The target is the S4 domain-containing protein YaaA, from the Terrabacteria group.

Target sequence: MQIVKIDTPYITLGQLLKVLDVIQTGGQAKWFLAEHVVKVNGEEEDRRGRKIYPQDIVEIDGLEPVRVVAD

Starting minibinder sequence: SAAVMALFGPDEQRRIRRISRAFEEDDEEEIVARLSDAELELYIRYLGALARHSESLRRIYQREAQLYRQLREQQLAARRAAQ

Predicted starting complex, target first:
Amino acid sequence: MQIVKIDTPYITLGQLLKVLDVIQTGGQAKWFLAEHVVKVNGEEEDRRGRKIYPQDIVEIDGLEPVRVVAD
Amino acid sequence: SAAVMALFGPDEQRRIRRISRAFEEDDEEEIVARLSDAELELYIRYLGALARHSESLRRIYQREAQLYRQLREQQLAARRAAQ
Repeated sequence: MQIVKIDTPYITLGQLLKVLDVIQTGGQAKWFLAEHVVKVNGEEEDRRGRKIYPQDIVEIDGLEPVRVVAD
Repeated sequence: SAAVMALFGPDEQRRIRRISRAFEEDDEEEIVARLSDAELELYIRYLGALARHSESLRRIYQREAQLYRQLREQQLAARRAAQ
């Protein structure tokens, strides 16, 4: 389980993908989500604007599961 | 962030929200191409304010601002070359 600490109330899925260094731009997020399965708390998500809150778990195929936590 | 948005006037806030939604839905290159110089400058100011407000996301916002400036420069160079 990989931990991502945030000091804001949430981050977007697109921002999380950038923090994880799997993409560099918002356009890459759109392509990534079209080609990879991503789940937020077990539910498939394809919107880069999805809000991710502390305690959410994000599963990205090809990566270790991620828990977002408040810093 | 409400604190960051409070730094901008009502018209600026409306424009920032519209631009933010566009970046969430479309390619950044296409969005930057559609923005006026004033809109791009406004949004870069917004990213700068976000970077100052958020320690955890500071580098992400700074990187986005740098990318959008580079995209505008590339687009101007491409237009000049196509003429």

Every structure here, and every gain, loss or lack of change, is computed rather than measured.

Problem: What does L57Y, in a binder loop, do to the starting design, our first baseline?

Solution: The mutant is inferior by the score and is dropped. Neither design has a reliable placement on the target, so contacts cannot explain the difference.

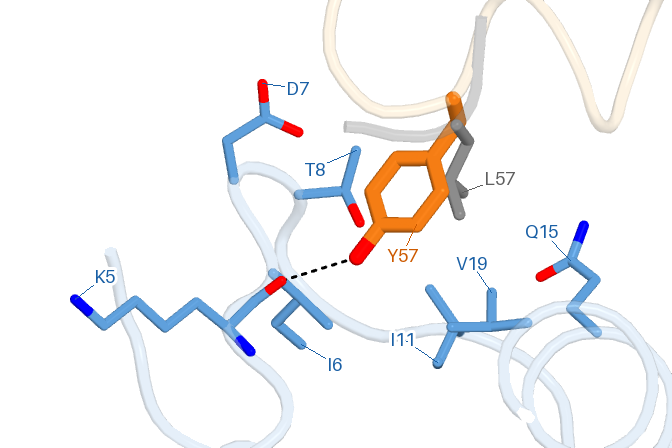
L57Y near target Lys5, Ile6, Asp7, Thr8, Ile11, Gln15 and Val19, with the old side chain gray, the new one orange and target residues blue. Here and below, any dashes link polar atoms that lie close in one sampled model; the text follows the consensus of the predictions, so the two can differ.

Problem: Does reversing a charge in binder helix 2 with E25R help?

Solution: The replacement is predicted to be neutral, and the baseline stays. The docking remains too uncertain to assign either side chain a partner.

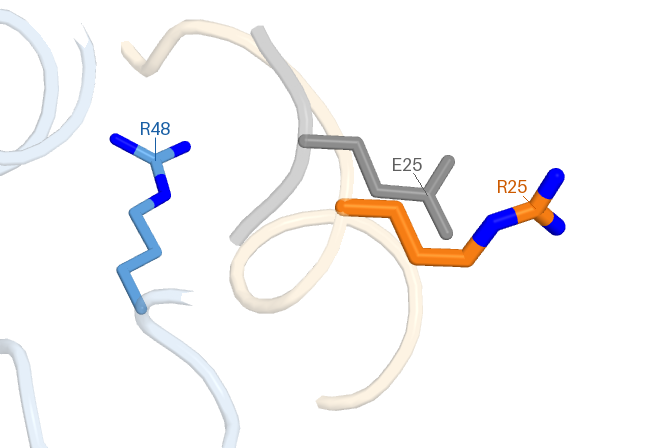
E25R beside target Arg48.

Problem: How does Y61L/R63P, in binder helix 5, fare?

Solution: The modelled interface improves, making this mutant the baseline. The binder now docks in a defined way, yet neither Leu61 nor Pro63 touches the target consistently. Their contacts do not explain the gain, and neither can be credited alone.

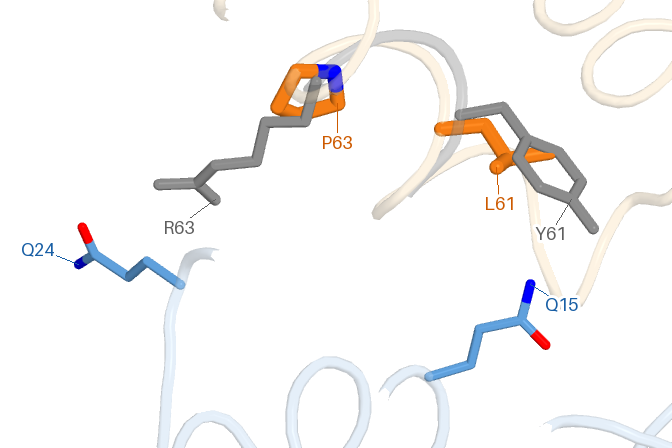
Y61L/R63P with target Gln15 and Gln24.

Problem: What happens when F23D exchanges an aromatic ring for an acid in helix 2?

Solution: The modelled interaction gets stronger, and the replacement is kept. Binder Phe23 only grazes target Arg48, whereas Asp23 hydrogen-bonds to it through the backbone, and binder Asp27 gains a salt bridge to it. Extra negative charge may help this stretch settle against the arginine.

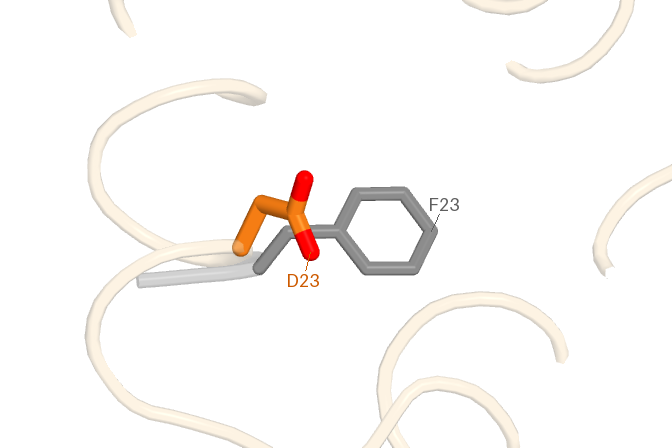
F23D, with no target residue close enough to be drawn.

Problem: Does shortening an acid in helix 3 with E28D matter?

Solution: The modelled interface deteriorates sharply, so the baseline stands. Binder Glu28 hydrogen-bonds to the backbone of target Gly26 and Gly27, while the mutant has no dependable docking. Aspartate keeps the charge but probably lacks the reach.

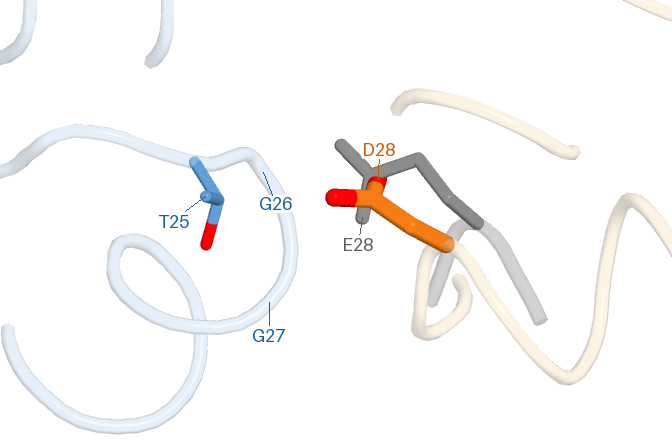
E28D with target Thr25, Gly26 and Gly27.

Problem: What is the effect of placing a ring in a binder loop with D26Y?

Solution: The mutant is about level by the score and is not adopted. Both residues bond to target Arg48 through their backbone, which may explain the tolerance. New packing of binder Glu28 against target Thr25 brings no evident advantage.

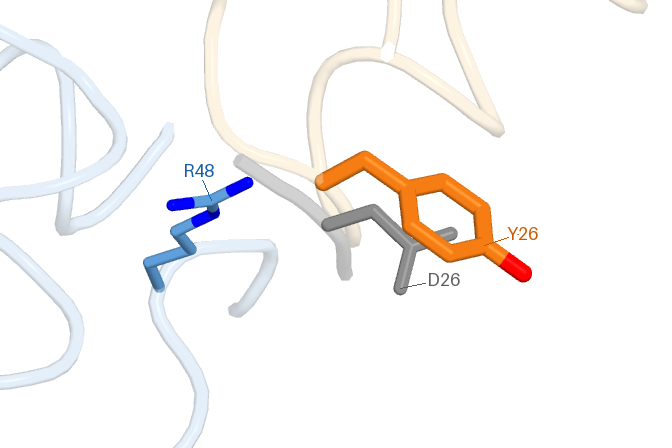
D26Y beside target Arg48.

Problem: What about a flexible, nonpolar side chain there, with D26M?

Solution: This is also predicted to be neutral, and binder Asp26 stays. The backbone bond to target Arg48 survives. Binder Asp27 loses its salt bridge to that arginine, suggesting that the bridge is dispensable here.

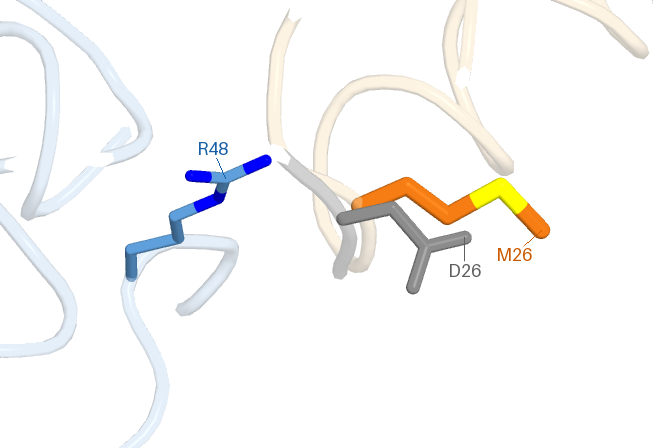
D26M beside target Arg48.

Problem: How does E24M/E64R, replacing acids in helices 2 and 5, compare?

Solution: The modelled interaction gets much weaker, and the pair is discarded. In the baseline, binder Glu24 makes a backbone hydrogen bond to target Arg48 and rests against target Gly49, while binder Glu64 forms a salt bridge with target Lys18. The mutant cannot be placed reliably. Repulsion between its Arg64 and that lysine is plausible, but either replacement could contribute.

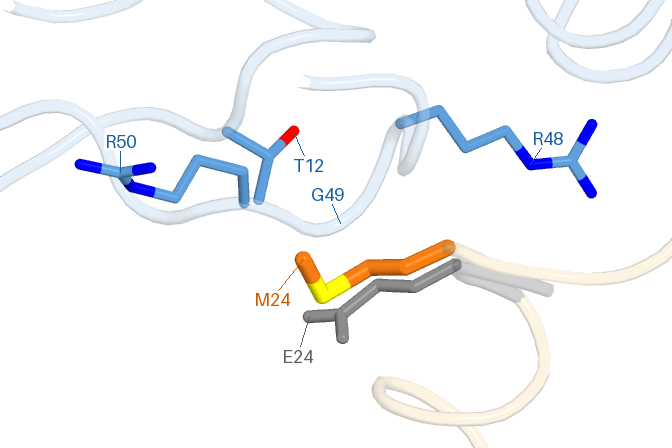
E24M laid onto the earlier design's pose, with target Thr12, Arg48, Gly49 and Arg50.

Problem: Can a small hydroxyl stand in for an acid, as in E28S?

Solution: The replacement is predicted to be strongly deleterious and is rejected. The docking becomes uncertain without binder Glu28 bonding to target Gly26 and Gly27. Like aspartate, serine may be too short to reach their backbone.

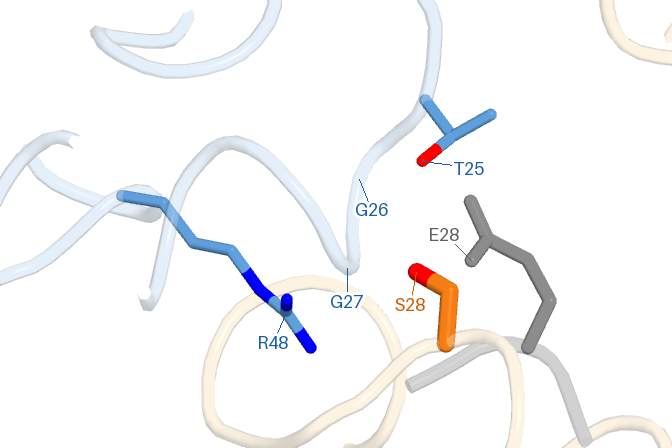
E28S with target Thr25, Gly26, Gly27 and Arg48.

Problem: What follows from D27Q/I60D, which removes a loop charge and adds one to helix 5?

Solution: The mutant is far inferior by the score, leaving the baseline unchanged. Binder Asp27 lies against target Gly27 and pairs with target Arg48, and binder Ile60 nestles among target Gln15, Lys18 and Val19. No clear docking survives their replacement. Burying an acid in that patch is probably costly, although the pair does not isolate this effect.

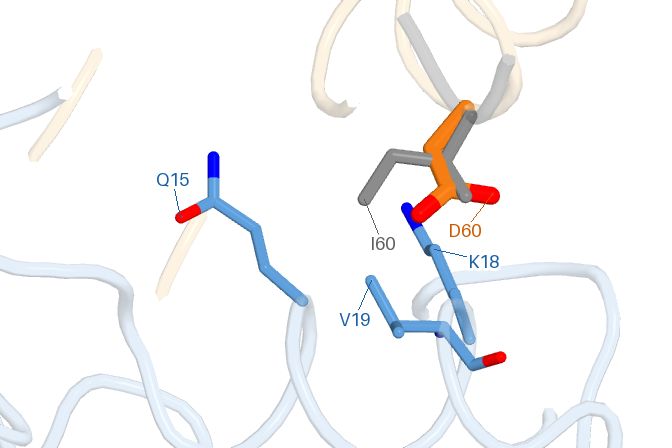
I60D laid onto the earlier design's pose, with target Gln15, Lys18 and Val19.

Problem: How does E25S/I60Y, shrinking one side chain and enlarging another, perform?

Solution: The modelled interface deteriorates greatly, and neither replacement is kept. Binder Glu25 only brushes target Lys30 and Arg48, whereas binder Ile60 is packed against the target. Crowding by tyrosine is therefore a plausible, unproven reason why the mutant finds no settled position.

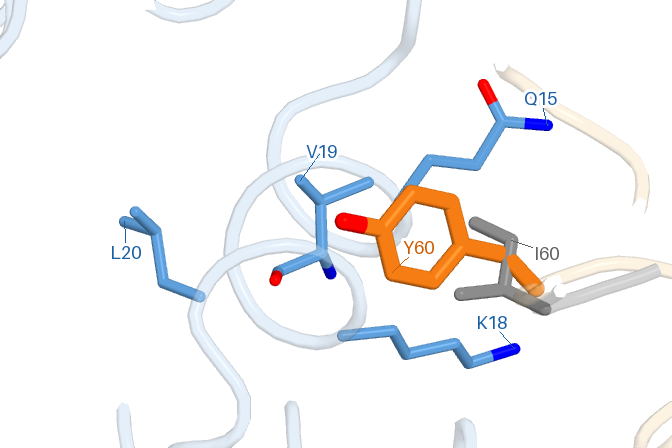
I60Y laid onto the earlier design's pose, with target Gln15, Lys18, Val19 and Leu20.

Problem: What does L57T/I60M do?

Solution: The modelled interaction gets far weaker, so the baseline holds. Binder Leu57 sits against target Thr8 and Ile11, while the mutant has no trustworthy placement. Threonine offers less nonpolar surface, and methionine is more flexible than isoleucine, so either could loosen the packing.

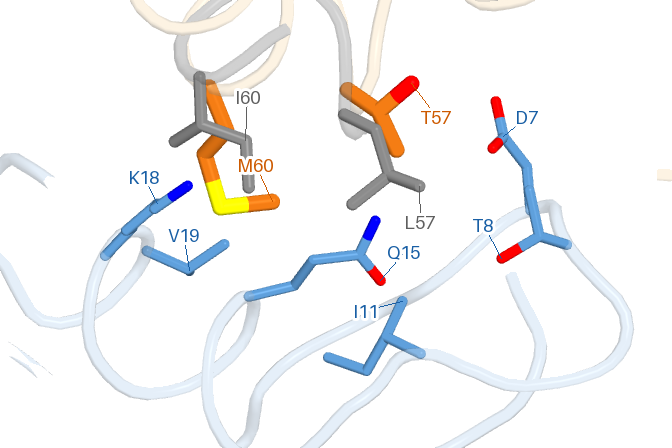
L57T/I60M laid onto the earlier design's pose, with target Asp7, Thr8, Ile11, Gln15, Lys18 and Val19.

Problem: What comes of D23Y/S54N, enlarging residues in helix 2 and a loop?

Solution: The pair is predicted to be highly deleterious and is set aside. Binder Asp23 bonds through its backbone to target Arg48, and binder Ser54 hydrogen-bonds to target Asp7. Disturbing either site might account for the mutant's uncertain docking.

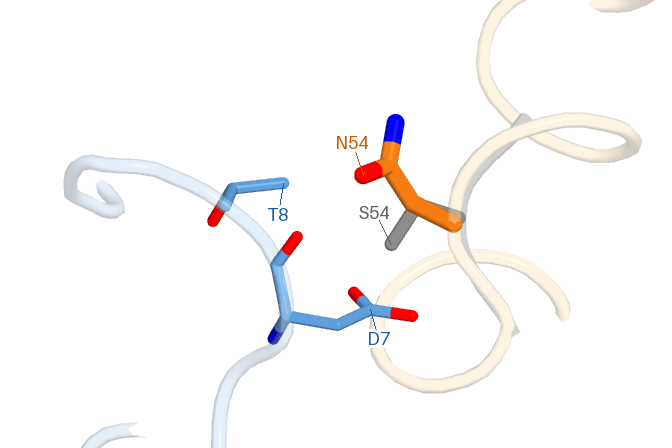
S54N with target Asp7 and Thr8.

Problem: Does P63K, in helix 5, make a difference?

Solution: The mutant is superior by the score and becomes the baseline. Binder Pro63 has no lasting target contact and Lys63 merely skims target Gln24, so contacts explain little. Removing proline may give a more regular helix.

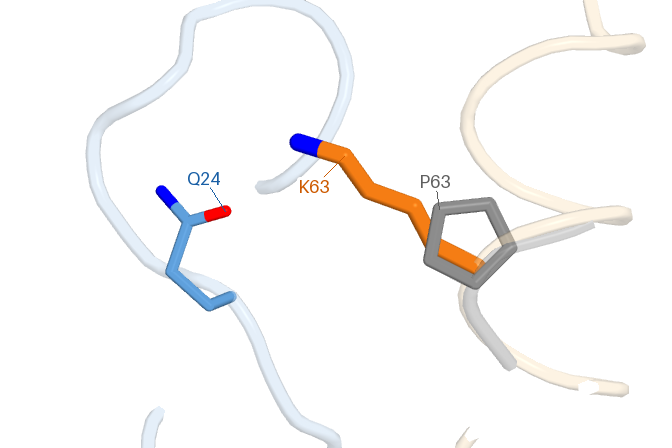
P63K beside target Gln24.

Problem: How does a shorter, uncharged side chain fare there, with K63N?

Solution: The replacement is predicted to be beneficial and is carried forward. Binder Asn63 gives up even the glancing contact with target Gln24, leaving the gain unexplained by contacts.

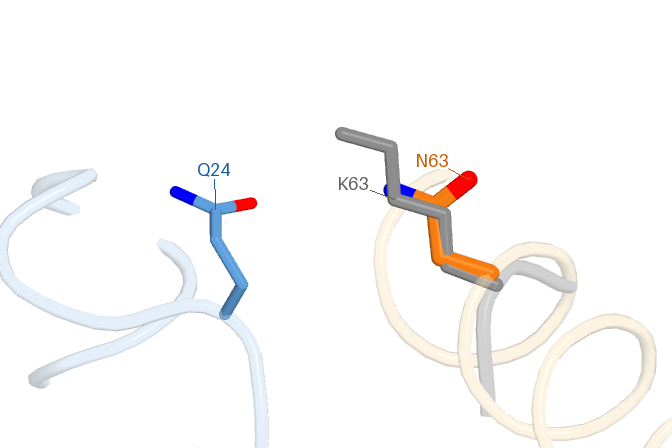
K63N beside target Gln24.

Problem: What happens with I60L/L61Y, which moves a side-chain branch and restores the starting tyrosine?

Solution: The modelled interface improves, giving a new baseline. Binder Leu60 still covers target Gln15, Lys18 and Val19, while position 61 trades a faint contact with target Gln15 for one with target Thr8. Elsewhere, binder Glu24 gains packing against target Thr12, binder Asp27 a hydrogen bond to the target Gly27 backbone, and binder Glu28 a salt bridge with target Lys18. Binder Asp23, Glu28 and Ser56 lose contacts with target Arg48, Gly27 and Ile6, respectively. This suggests a shift across the interface, attributable only to the pair.

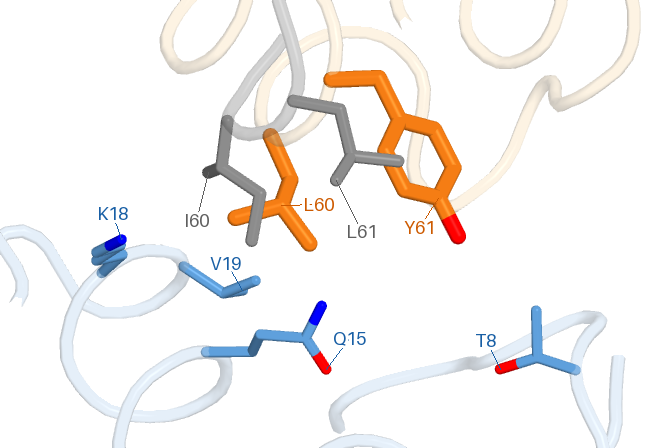
I60L/L61Y with target Thr8, Gln15, Lys18 and Val19.

Problem: How does the binder respond to E25S/S54H?

Solution: The mutant is far inferior by the score and is dropped. In the baseline, the backbone of binder Glu25 bonds to target Arg48, and binder Ser54 bonds to target Asp7. The mutant lacks a convincing placement. Histidine may be too bulky at position 54, but neither replacement is tested alone.

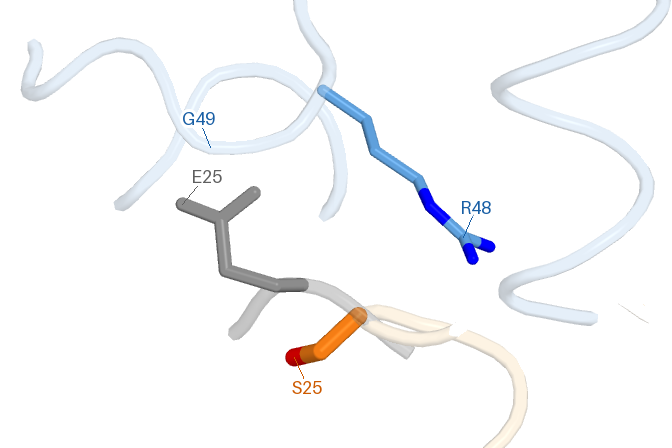
E25S with target Arg48 and Gly49.

Problem: What results from E24D/L57Q, shortening an acid and making a loop residue polar?

Solution: The modelled interaction gets much weaker, and the baseline stays. Binder Asp24 still touches target Thr12 but lacks the glutamate's hydrogen bond to target Tyr10. Binder Gln57 retains packing with target Ile6 and bonds to the target Asp7 backbone, but loses the leucine's packing with target Thr8 and Ile11. Binder Ser56 exchanges its bonds to target Asp7 for bonding to target Asp71. Lost reach and lost nonpolar contact may both matter.

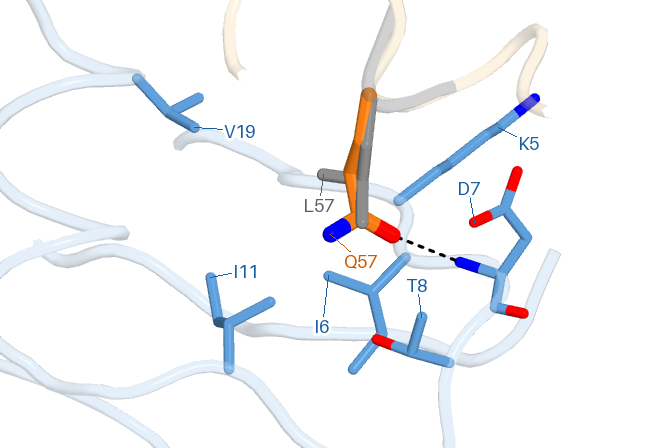
L57Q with target Lys5, Ile6, Asp7, Thr8, Ile11 and Val19.

Problem: What does E64R do by itself?

Solution: It is predicted to be deleterious and is not kept. Binder Arg64 still lies against target Lys18, but the glutamate's salt bridge gives way to neighbouring positive charges, which probably repel. Binder Leu57 also loses its packing against target Thr8.

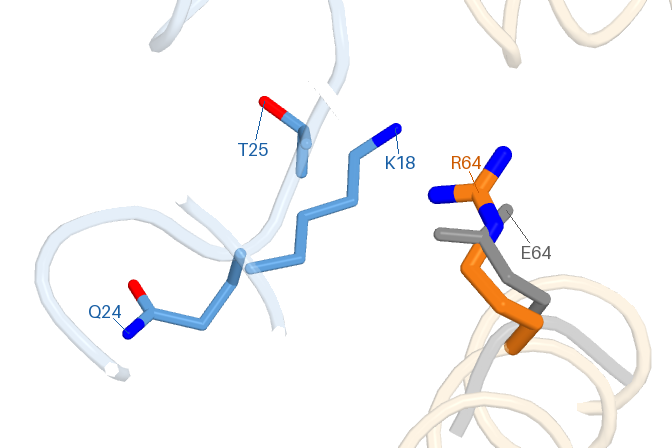
E64R with target Lys18, Gln24 and Thr25.

The best design overall carries F23D/I60L/R63N relative to the start. It is far superior by the score and has a confidently predicted interface.

Final sequence: SAAVMALFGPDEQRRIRRISRADEEDDEEEIVARLSDAELELYIRYLGALARHSESLRRLYQNEAQLYRQLREQQLAARRAAQ

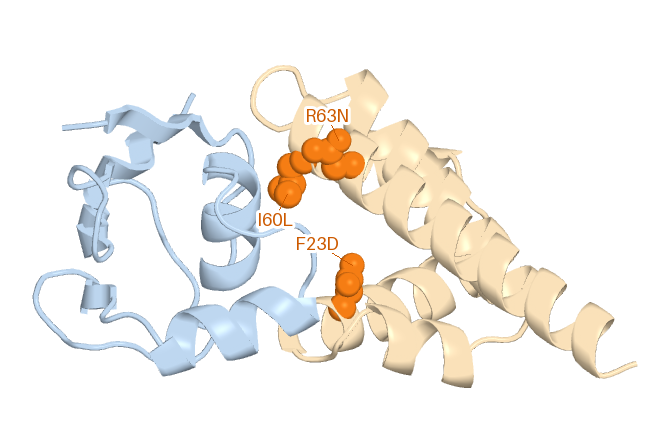
The whole final complex, with the target pale blue, the binder pale orange and side chains that differ from the start as orange spheres.

Against this target, the predictions favor an acidic stretch at binder positions 23 to 28, with aspartate preferred over phenylalanine at 23. Glutamate is favored over shorter residues at 28, where it reaches target Lys18, Thr25 and Gly26, and probably at 24, where it reaches target Tyr10. Binder positions 25 and 26 hold target Arg48 through their backbone, and 26 tolerates quite different side chains. Binder Asp27 adds a salt bridge to that arginine.

They also favor leucine at binder position 57, against target Ile6, Thr8 and Ile11, and leucine or isoleucine at 60, against target Gln15, Lys18 and Val19. Around this packing, binder Ser54 and Ser56 bond to target Asp7, and binder Glu64 pairs with target Lys18. Binder Arg59 pairs with target Asp21 and binder Leu67 rests on target Thr25, though neither is varied.

In the binder, the predictions argue most directly against shortening Glu28 or putting a positive charge at 64. Proline at 63 is also less favored than lysine or asparagine. Larger residues at 54, polar ones at 57, and aspartate, tyrosine or methionine at 60 look best avoided too, although that evidence comes from paired replacements.